The target is a bacterial ChsH2 rubredoxin-like zinc ribbon domain-containing protein.

Target sequence: MIDFSMYELKEPKISAYRCESCGTLYYPAPMVCKTCNCRRDPVTDRGWEKFDLEGPCTLLSWTRLWNLPEGYTKKNMLFGIVEFENGLRASGQLEVDEPKTGMKLVSTVVESDERPGNPVKVFVFKQ

Starting minibinder: GFFFEFEFELEFKLKGKKSAQDLIYLIEMIIKLLSNYPDVDLEKVVRFYMKRFGVSDEDTEKIIKLIEVHFQ

The predicted pose of the binder on its target:
């Protein structure tokens, strides 16, 4: 039986990992550290420190997507890749007026009501 | 494993109404797939799942370019 709670972003966050053997950071977590060849056990994560990837970041690349599902109240969505201060990259929705490469953003959680009566929390990058 | 759960989740989403959040979730799952299996062809995987999700070829090419930036 699939656990349908996996589709729900109750507390949306980006979980990053640090290889404790060599200190190399990753998002997403790899199966093997590229620096020191330490393997990650995905059940226990022993030898790997999990942490939340959040806060100040810089916009690296972005695009505007126009092929949105039926019922979405906006014509398009801004989607981008950011780099956090620790060098890790992540993707997500942008809440900016005019996106520009190099723009300073901050990760945050906002409520989305793209389907009226069905609000969900989403992780976004905003100015 | 990861592939089985990913395919089952996608089939569930394809049967219902989709949202922009479903697309974001699919992209994040693809990034996780590519991170766990770096020998997999990125362009083929993205095109396969975007087509099944109903994303235009134009938007799919944009998504491919963004995912490539993630892995640089």
């Amino acid at each position: 039986m699939i656990d349908f709670s996996m589709y729900e972003l109750k507390e949306p966050k980006i979980s990053a990992y640090r290889c404790e053997s060599c200190g190399t950071l990753y998002y997403p977590a790899p199966m093997v550290c590229k620096t020191c060849n330490c393997r990650r056990d995905p059940v226990t994560d022993r030898g790997w420190e999990k942490f939340d990837l959040e806060g100040p970041c810089t916009l690296l690349s972005w695009t505007r997507l126009w092929n949105l599902p039926e019922g979405y109240t906006k014509k398009n969505m801004l989607f981008g890749i950011v780099e956090f201060e620790n060098g890790l990259r992540a993707s997500g929705q942008l809440e900016v007026d005019e996106p520009k490469t190099g723009m300073k953003l901050v990760s945050t959680v906002v409520e989305s009501d793209e389907r009226p009566g069905n609000p969900v929390k989403v992780f976004v990058f905003k100015q | 494993g990861f592939f089985f759960e990913f395919e089952f989740e996608l089939e569930f989403k394809l049967k219902g109404k989709k949202s922009a959040q479903d697309l974001i979730y699919l992209i994040e799952m693809i990034i996780k797939l590519l991170s766990n299996y770096p020998d997999v062809d990125l362009e083929k995987v993205v095109r396969f799942y975007m087509k099944r999700f109903g994303v235009s070829d134009e938007d799919t090419e944009k998504i491919i370019k963004l995912i490539e930036v993630h892995f640089q």

All structures and outcomes here come from computation, and none has been measured in an experiment.

## K18W

With K18W, in a binder loop, the variant ranks far worse than the starting design. Tryptophan rests against target Pro69 just as lysine does, so the larger ring finds no new partner. Elsewhere, binder His70 loses its hydrogen bond to the backbone of target Tyr27 and picks up contact with target Arg89. These changes do not readily explain so large a drop, and the starting sequence remains the working design.

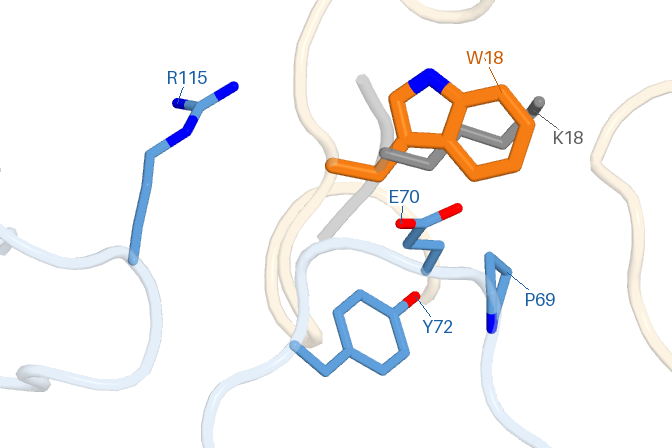
K18W near target Pro69, Glu70, Tyr72 and Arg115, with the old side chain in gray, the new one in orange and target residues in blue. Each close-up shows one of several predicted models, with close polar atoms joined by dashes; the text follows the consensus of the predictions, so the two can differ.

## V69P

V69P, in the binder's fourth helix, is predicted to bind far worse. Valine sits against target Ser61 and Ile81, whereas proline meets Leu60 in a shifted pose. Proline lacks the backbone NH that helical hydrogen bonds use, so it may distort the end of this helix. Val69 stays.

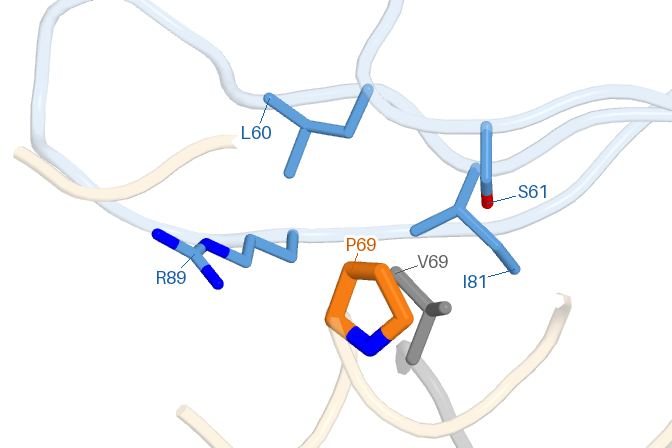
V69P beside target Leu60, Ser61, Ile81 and Arg89.

## I24V

Shortening a side chain in the binder's second helix with I24V gives a variant that ranks better. Valine keeps the hydrophobic contacts with target Met77 and Phe79 and adds Gln93. Nearby, binder Gln21 gains a hydrogen bond to target Gln93, and binder Ala20 trades target Tyr72 for Met77. The smaller side chain may let the helix settle more snugly. This becomes the working design.

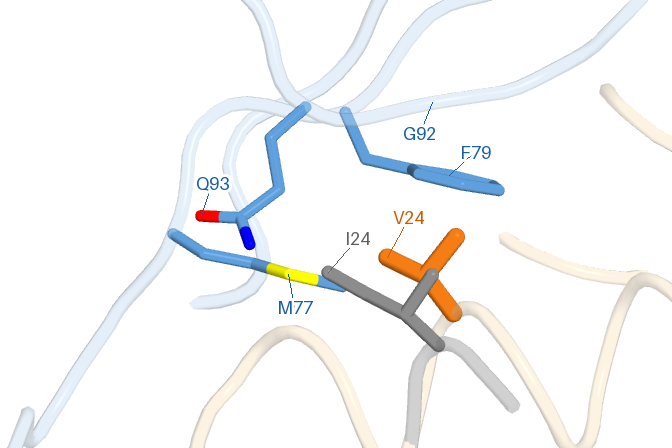
I24V among target Met77, Phe79, Gly92 and Gln93.

## E28D/L66Q

The pair E28D/L66Q is predicted to bind better. In the binder's second helix, Asp28 keeps glutamate's hydrogen bond to target Tyr27 but gives up those to Ser91. In the fourth, Gln66 covers the same target residues as leucine (Ser61, Trp62, Thr63, Phe79 and Ile81) and adds hydrogen bonds to Ser61 and the backbone of Trp62.

An amide plausibly suits this partly polar stretch of strand, although the two substitutions cannot be credited separately. Both are carried forward.

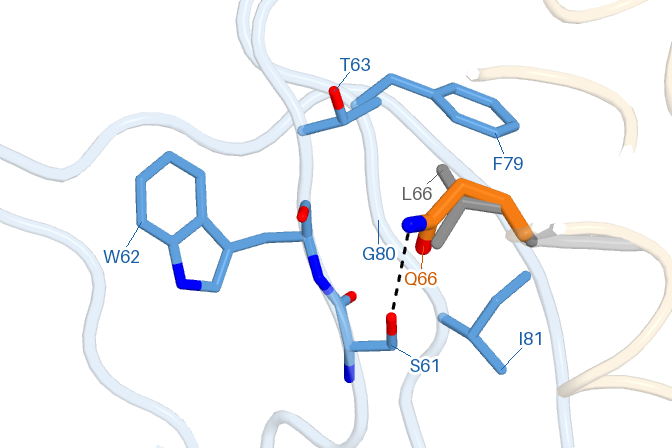
L66Q against target Ser61, Trp62, Thr63, Phe79 and Ile81.

## L10F/Y25L

L10F/Y25L ranks worse and is dropped. Position 10, in the binder's first helix, has no lasting contact with the target as either residue. In the second helix, Tyr25 touches target Phe4 and Tyr7, while leucine reaches only Tyr7. Losing the aromatic pairing may matter, as may the lost hydrogen bond between binder Gln21 and target Gln93.

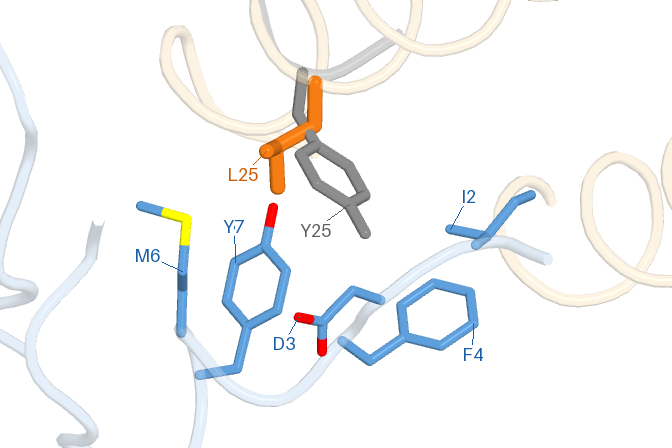
Y25L near target Ile2, Phe4, Met6 and Tyr7.

## D22E/I31L

Two conservative substitutions in the second helix, D22E/I31L, rank far worse. In the working design, binder Asp22 lies against target Tyr7 and forms a salt bridge with Arg115, while binder Ile31 touches target Pro28. The variant cannot be placed reliably on the target, so there are no new contacts to compare. Side-chain length or branching may matter at either site, and neither change is kept.

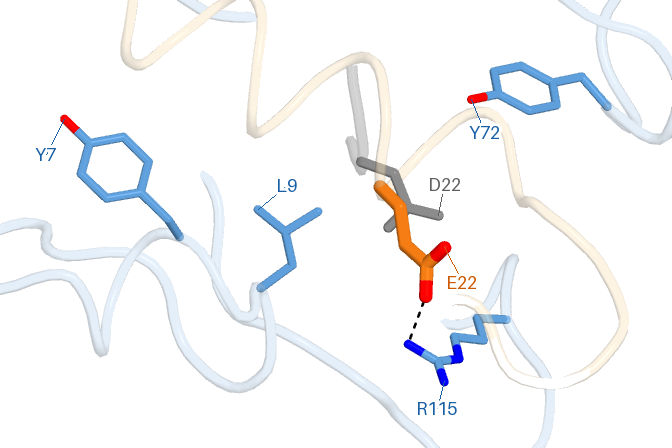
The site of D22E, with target Tyr7, Leu9, Tyr72 and Arg115.

## E7K/F53Y

With E7K/F53Y, the design is predicted to bind better. The charge reversal in the binder's first helix involves no persistent target contact before or after. In the third helix, Phe53 only grazes target Pro69 and Tyr72, whereas tyrosine lies against target Phe4 and hydrogen bonds to the backbone of Ile2. Binder Lys17 also gains contact with target Pro116.

The added hydroxyl may anchor the ring to the target's N-terminal segment, though Lys7 could contribute indirectly. Both substitutions join the working design.

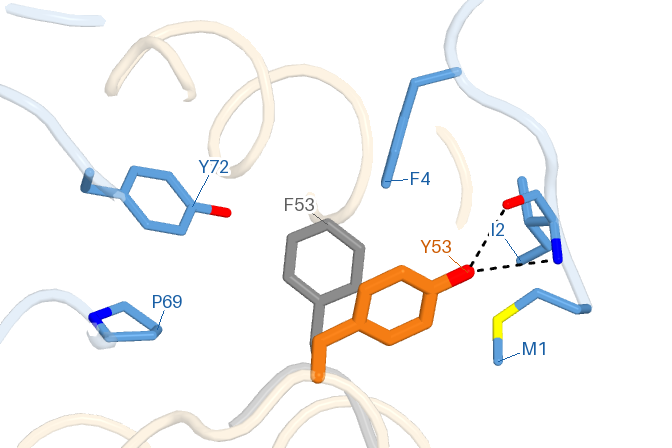
F53Y with target Met1, Ile2, Phe4, Pro69 and Tyr72.

## Q21E/Y53F

Q21E/Y53F ranks worse. In the binder's second helix, Glu21 exchanges glutamine's hydrogen bond to target Gln93 for one to Ser112, and brings a negative charge close to target Glu114. Binder Phe53 returns to target Pro69, giving up Ile2 and Phe4, and binder Lys18 loses its backbone hydrogen bonds to target Gly71 and Thr73. Both repulsion and lost anchoring could contribute. Gln21 and Tyr53 stay.

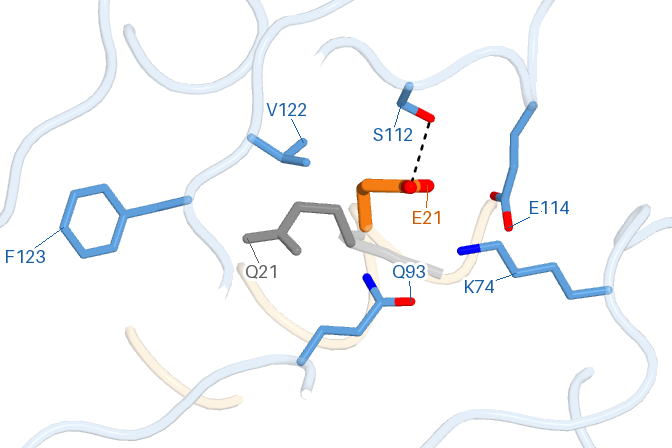
Q21E near target Gln93, Ser112, Glu114 and Val122.

## L14E/L26W

Replacing two binder leucines with L14E/L26W gives a variant predicted to bind far worse. Leu14, in the first helix, touches target Pro116, but glutamate finds no stable partner. Leu26, in the second, touches target Phe4, while tryptophan ends up at target Thr63 and Ile81 in a different pose. The original arrangement may not tolerate the added charge, the bulk or both, and the leucines are retained.

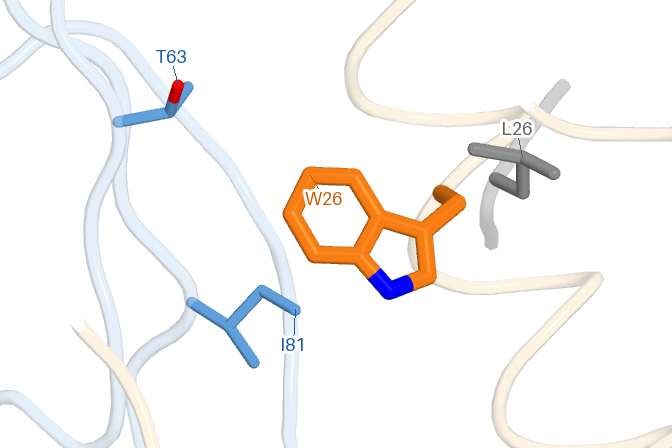
L26W beside target Thr63 and Ile81, with the old binder laid onto the new pose.

## M29R/R52K

M29R/R52K ranks about the same as the working design. Binder Met29, in the second helix, touches target Ile2, and binder Arg52, in the third, touches target Met1. Neither replacement holds a contact, which suggests that these interactions at the tip of the target chain contribute little. The variant is not adopted.

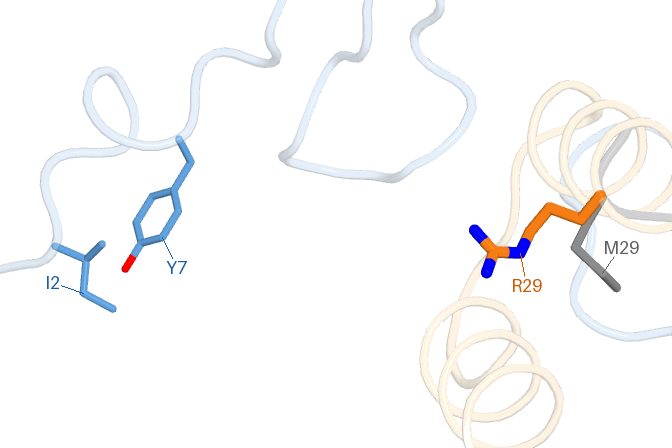
M29R near target Ile2 and Tyr7.

## K32T/Q66E

The K32T/Q66E variant ranks far worse, and no dependable model of its complex emerges. Threonine is much shorter than binder Lys32, which lies along target Tyr27 and Pro28, and is less suited to a helix. Glutamate has the shape of binder Gln66, but it is charged and normally cannot donate a side-chain hydrogen bond, a likely handicap beside target Ser61 and Trp62. Either change could be responsible, and both are discarded.

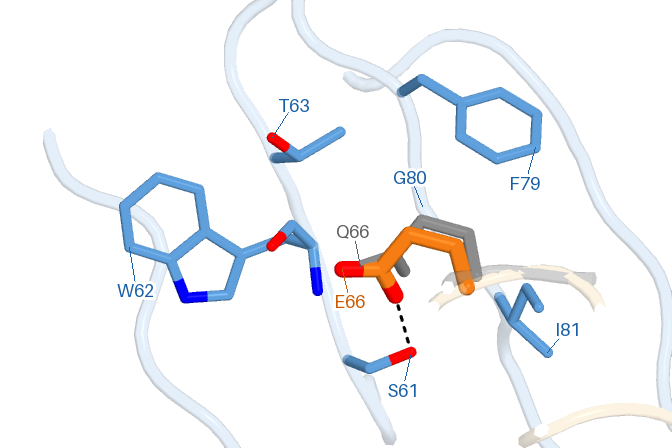
The site of Q66E, with target Ser61, Trp62, Thr63, Phe79 and Ile81.

## K18H/R52P

K18H/R52P is predicted to bind worse and is set aside. In the binder loop, His18 preserves lysine's backbone hydrogen bonds to target Gly71 and Thr73 and its contact with Tyr72. Binder Pro52 loses target Met1, but so does Lys52 in a variant with no clear penalty. Strain from proline in the third helix is therefore a likelier explanation, though it is not tested alone.

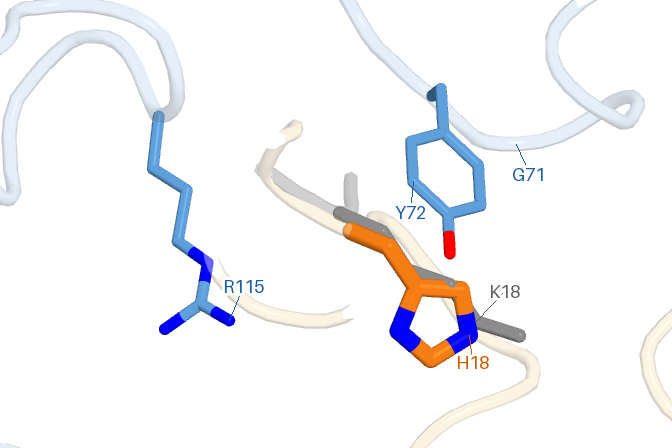
K18H beside target Gly71, Tyr72 and Arg115.

## K17R/L23M

K17R/L23M leaves predicted binding essentially unchanged. At binder loop position 17, arginine trades target Pro116 for Thr73 and makes a backbone hydrogen bond to target Arg115. In the second helix, Met23 extends leucine's contact with target Met77 to Leu68, Pro69 and Tyr72.

Losses may offset these gains: binder Ser19 no longer hydrogen bonds to target Glu114, and binder Asp22 loses its salt bridge to target Arg115. The working design stays as it is.

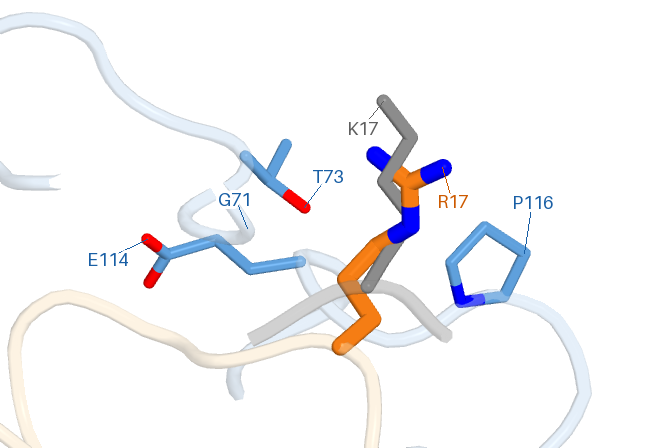
K17R among target Gly71, Thr73, Glu114 and Pro116.

## L14Y/Q66L

With L14Y/Q66L, the variant ranks far worse. Binder Tyr14 meets target Glu8 and Arg115 in place of Pro116. Binder Leu66 covers the same surface as glutamine but cannot make its hydrogen bonds to target Ser61 and Trp62. This fits a preference for the amide at position 66, although the larger residue at 14 may share the blame. Neither is kept.

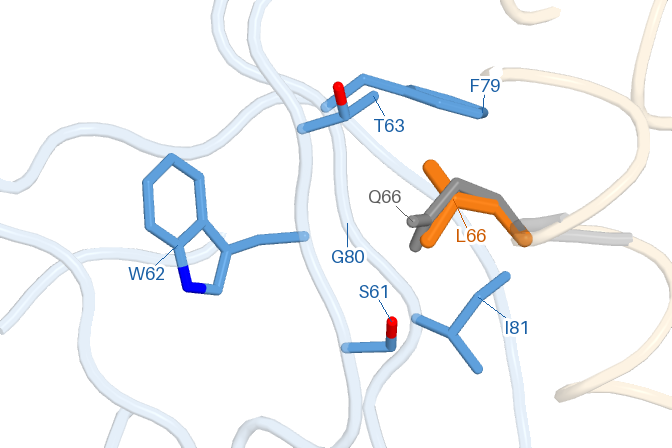
Q66L against target Ser61, Trp62, Thr63, Phe79 and Ile81.

## D22A/I63M

D22A/I63M is predicted to bind far worse and is dropped. Alanine removes the carboxylate that pairs binder Asp22 with target Arg115. In the fourth helix, a flexible methionine replaces the branched Ile63 that rests on target Leu65. The variant's placement is too uncertain to read new contacts. Both variants that alter Asp22 fare badly, but each carries a second substitution.

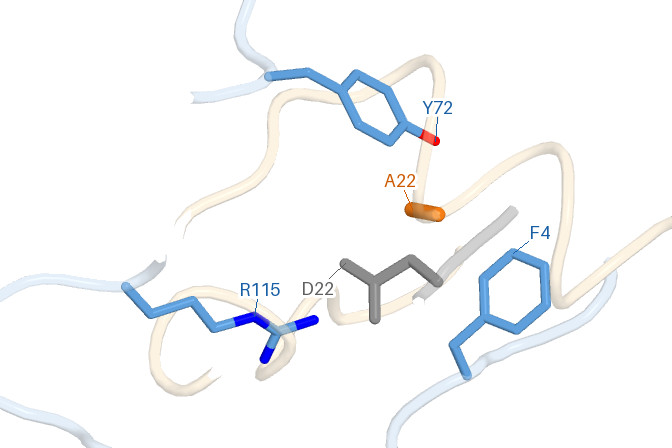
D22A near target Phe4, Tyr72 and Arg115, with the variant laid onto the earlier design's pose.

## D28Y/D59N

Exchanging two binder aspartates in D28Y/D59N gives a variant that ranks far worse. Asp28 hydrogen bonds to target Tyr27. Asp59, in the fourth helix, touches target Leu65 and hydrogen bonds to the backbone of Trp66 and Asn67, a role well suited to a carboxylate. Neither replacement keeps hold of the target, and in the shifted pose binder Ser19 and Ala20 lose their hydrogen bonds to target Glu114. Both aspartates stay.

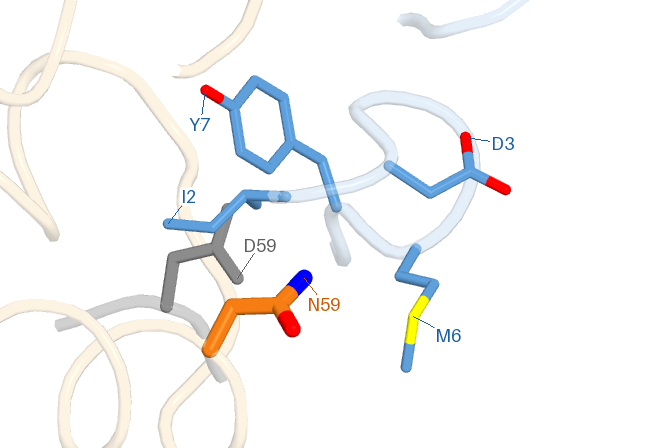
D59N with target Ile2, Asp3, Met6 and Tyr7, showing the old binder laid onto the new pose.

## K18R

K18R ranks about level with the working design and is not adopted. Arginine keeps the binder loop's backbone hydrogen bonds to target Gly71 and Thr73 and its contact with Tyr72. With the main chain supplying those bonds, one long, positive side chain seems to serve as well as the other.

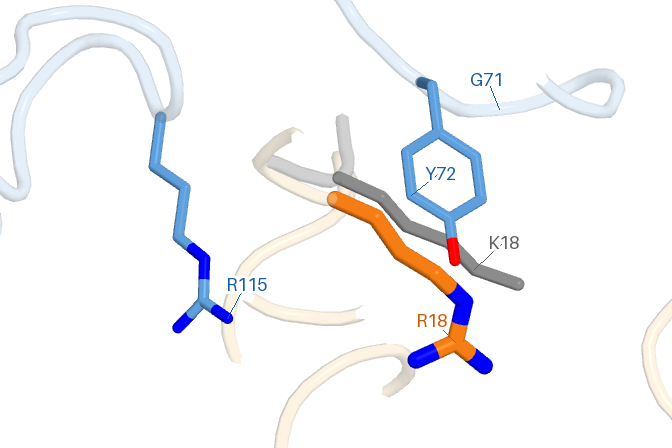
K18R beside target Gly71, Tyr72 and Arg115.

## What the target wants from a binder

The best design overall carries E7K/I24V/E28D/F53Y/L66Q. It ranks far better than the start, and its interface is predicted with confidence.

Final sequence: GFFFEFKFELEFKLKGKKSAQDLVYLIDMIIKLLSNYPDVDLEKVVRFYMKRYGVSDEDTEKIIKQIEVHFQ

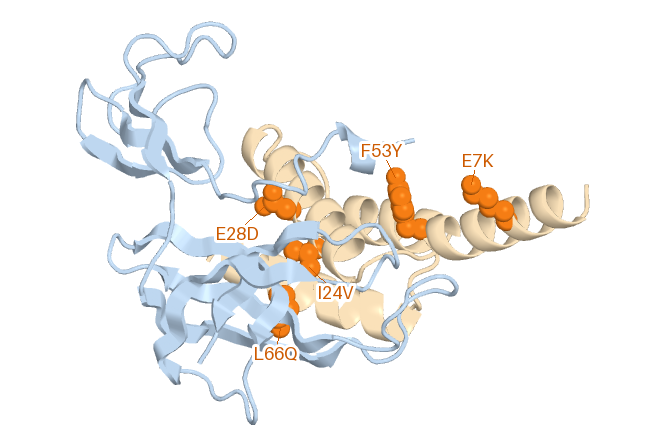
The final complex, with the target in pale blue, the binder in pale orange and side chains that differ from the start as orange spheres.

The predictions favor compact hydrophobic contacts surrounded by well-placed polar groups. On the binder's second helix, valine is preferred to isoleucine at position 24, against target Met77 and Phe79. This is the only gain traced to a single substitution. The favored helix also offers a neutral Gln21 to target Gln93, Asp22 to target Arg115, an aromatic Tyr25 to target Phe4 and Asp28 to target Tyr27.

The target's backbone appears to be an important partner too. The best design reaches it with the Tyr53 hydroxyl at target Ile2, the Asp59 carboxylate at target Trp66 and Asn67, the Gln66 amide at target Trp62, and the main chain of Lys18 at target Gly71 and Thr73.

The binder seems to have some latitude at positions 17, 23 and 29, and between lysine and arginine at 18 and 52. The predictions disfavor tryptophan at 18 and proline at 69. Paired substitutions argue, less directly, against proline at 52, negative charge at 21 or 66, leucine at 66, and replacing Leu14, Leu26 or the interface aspartates.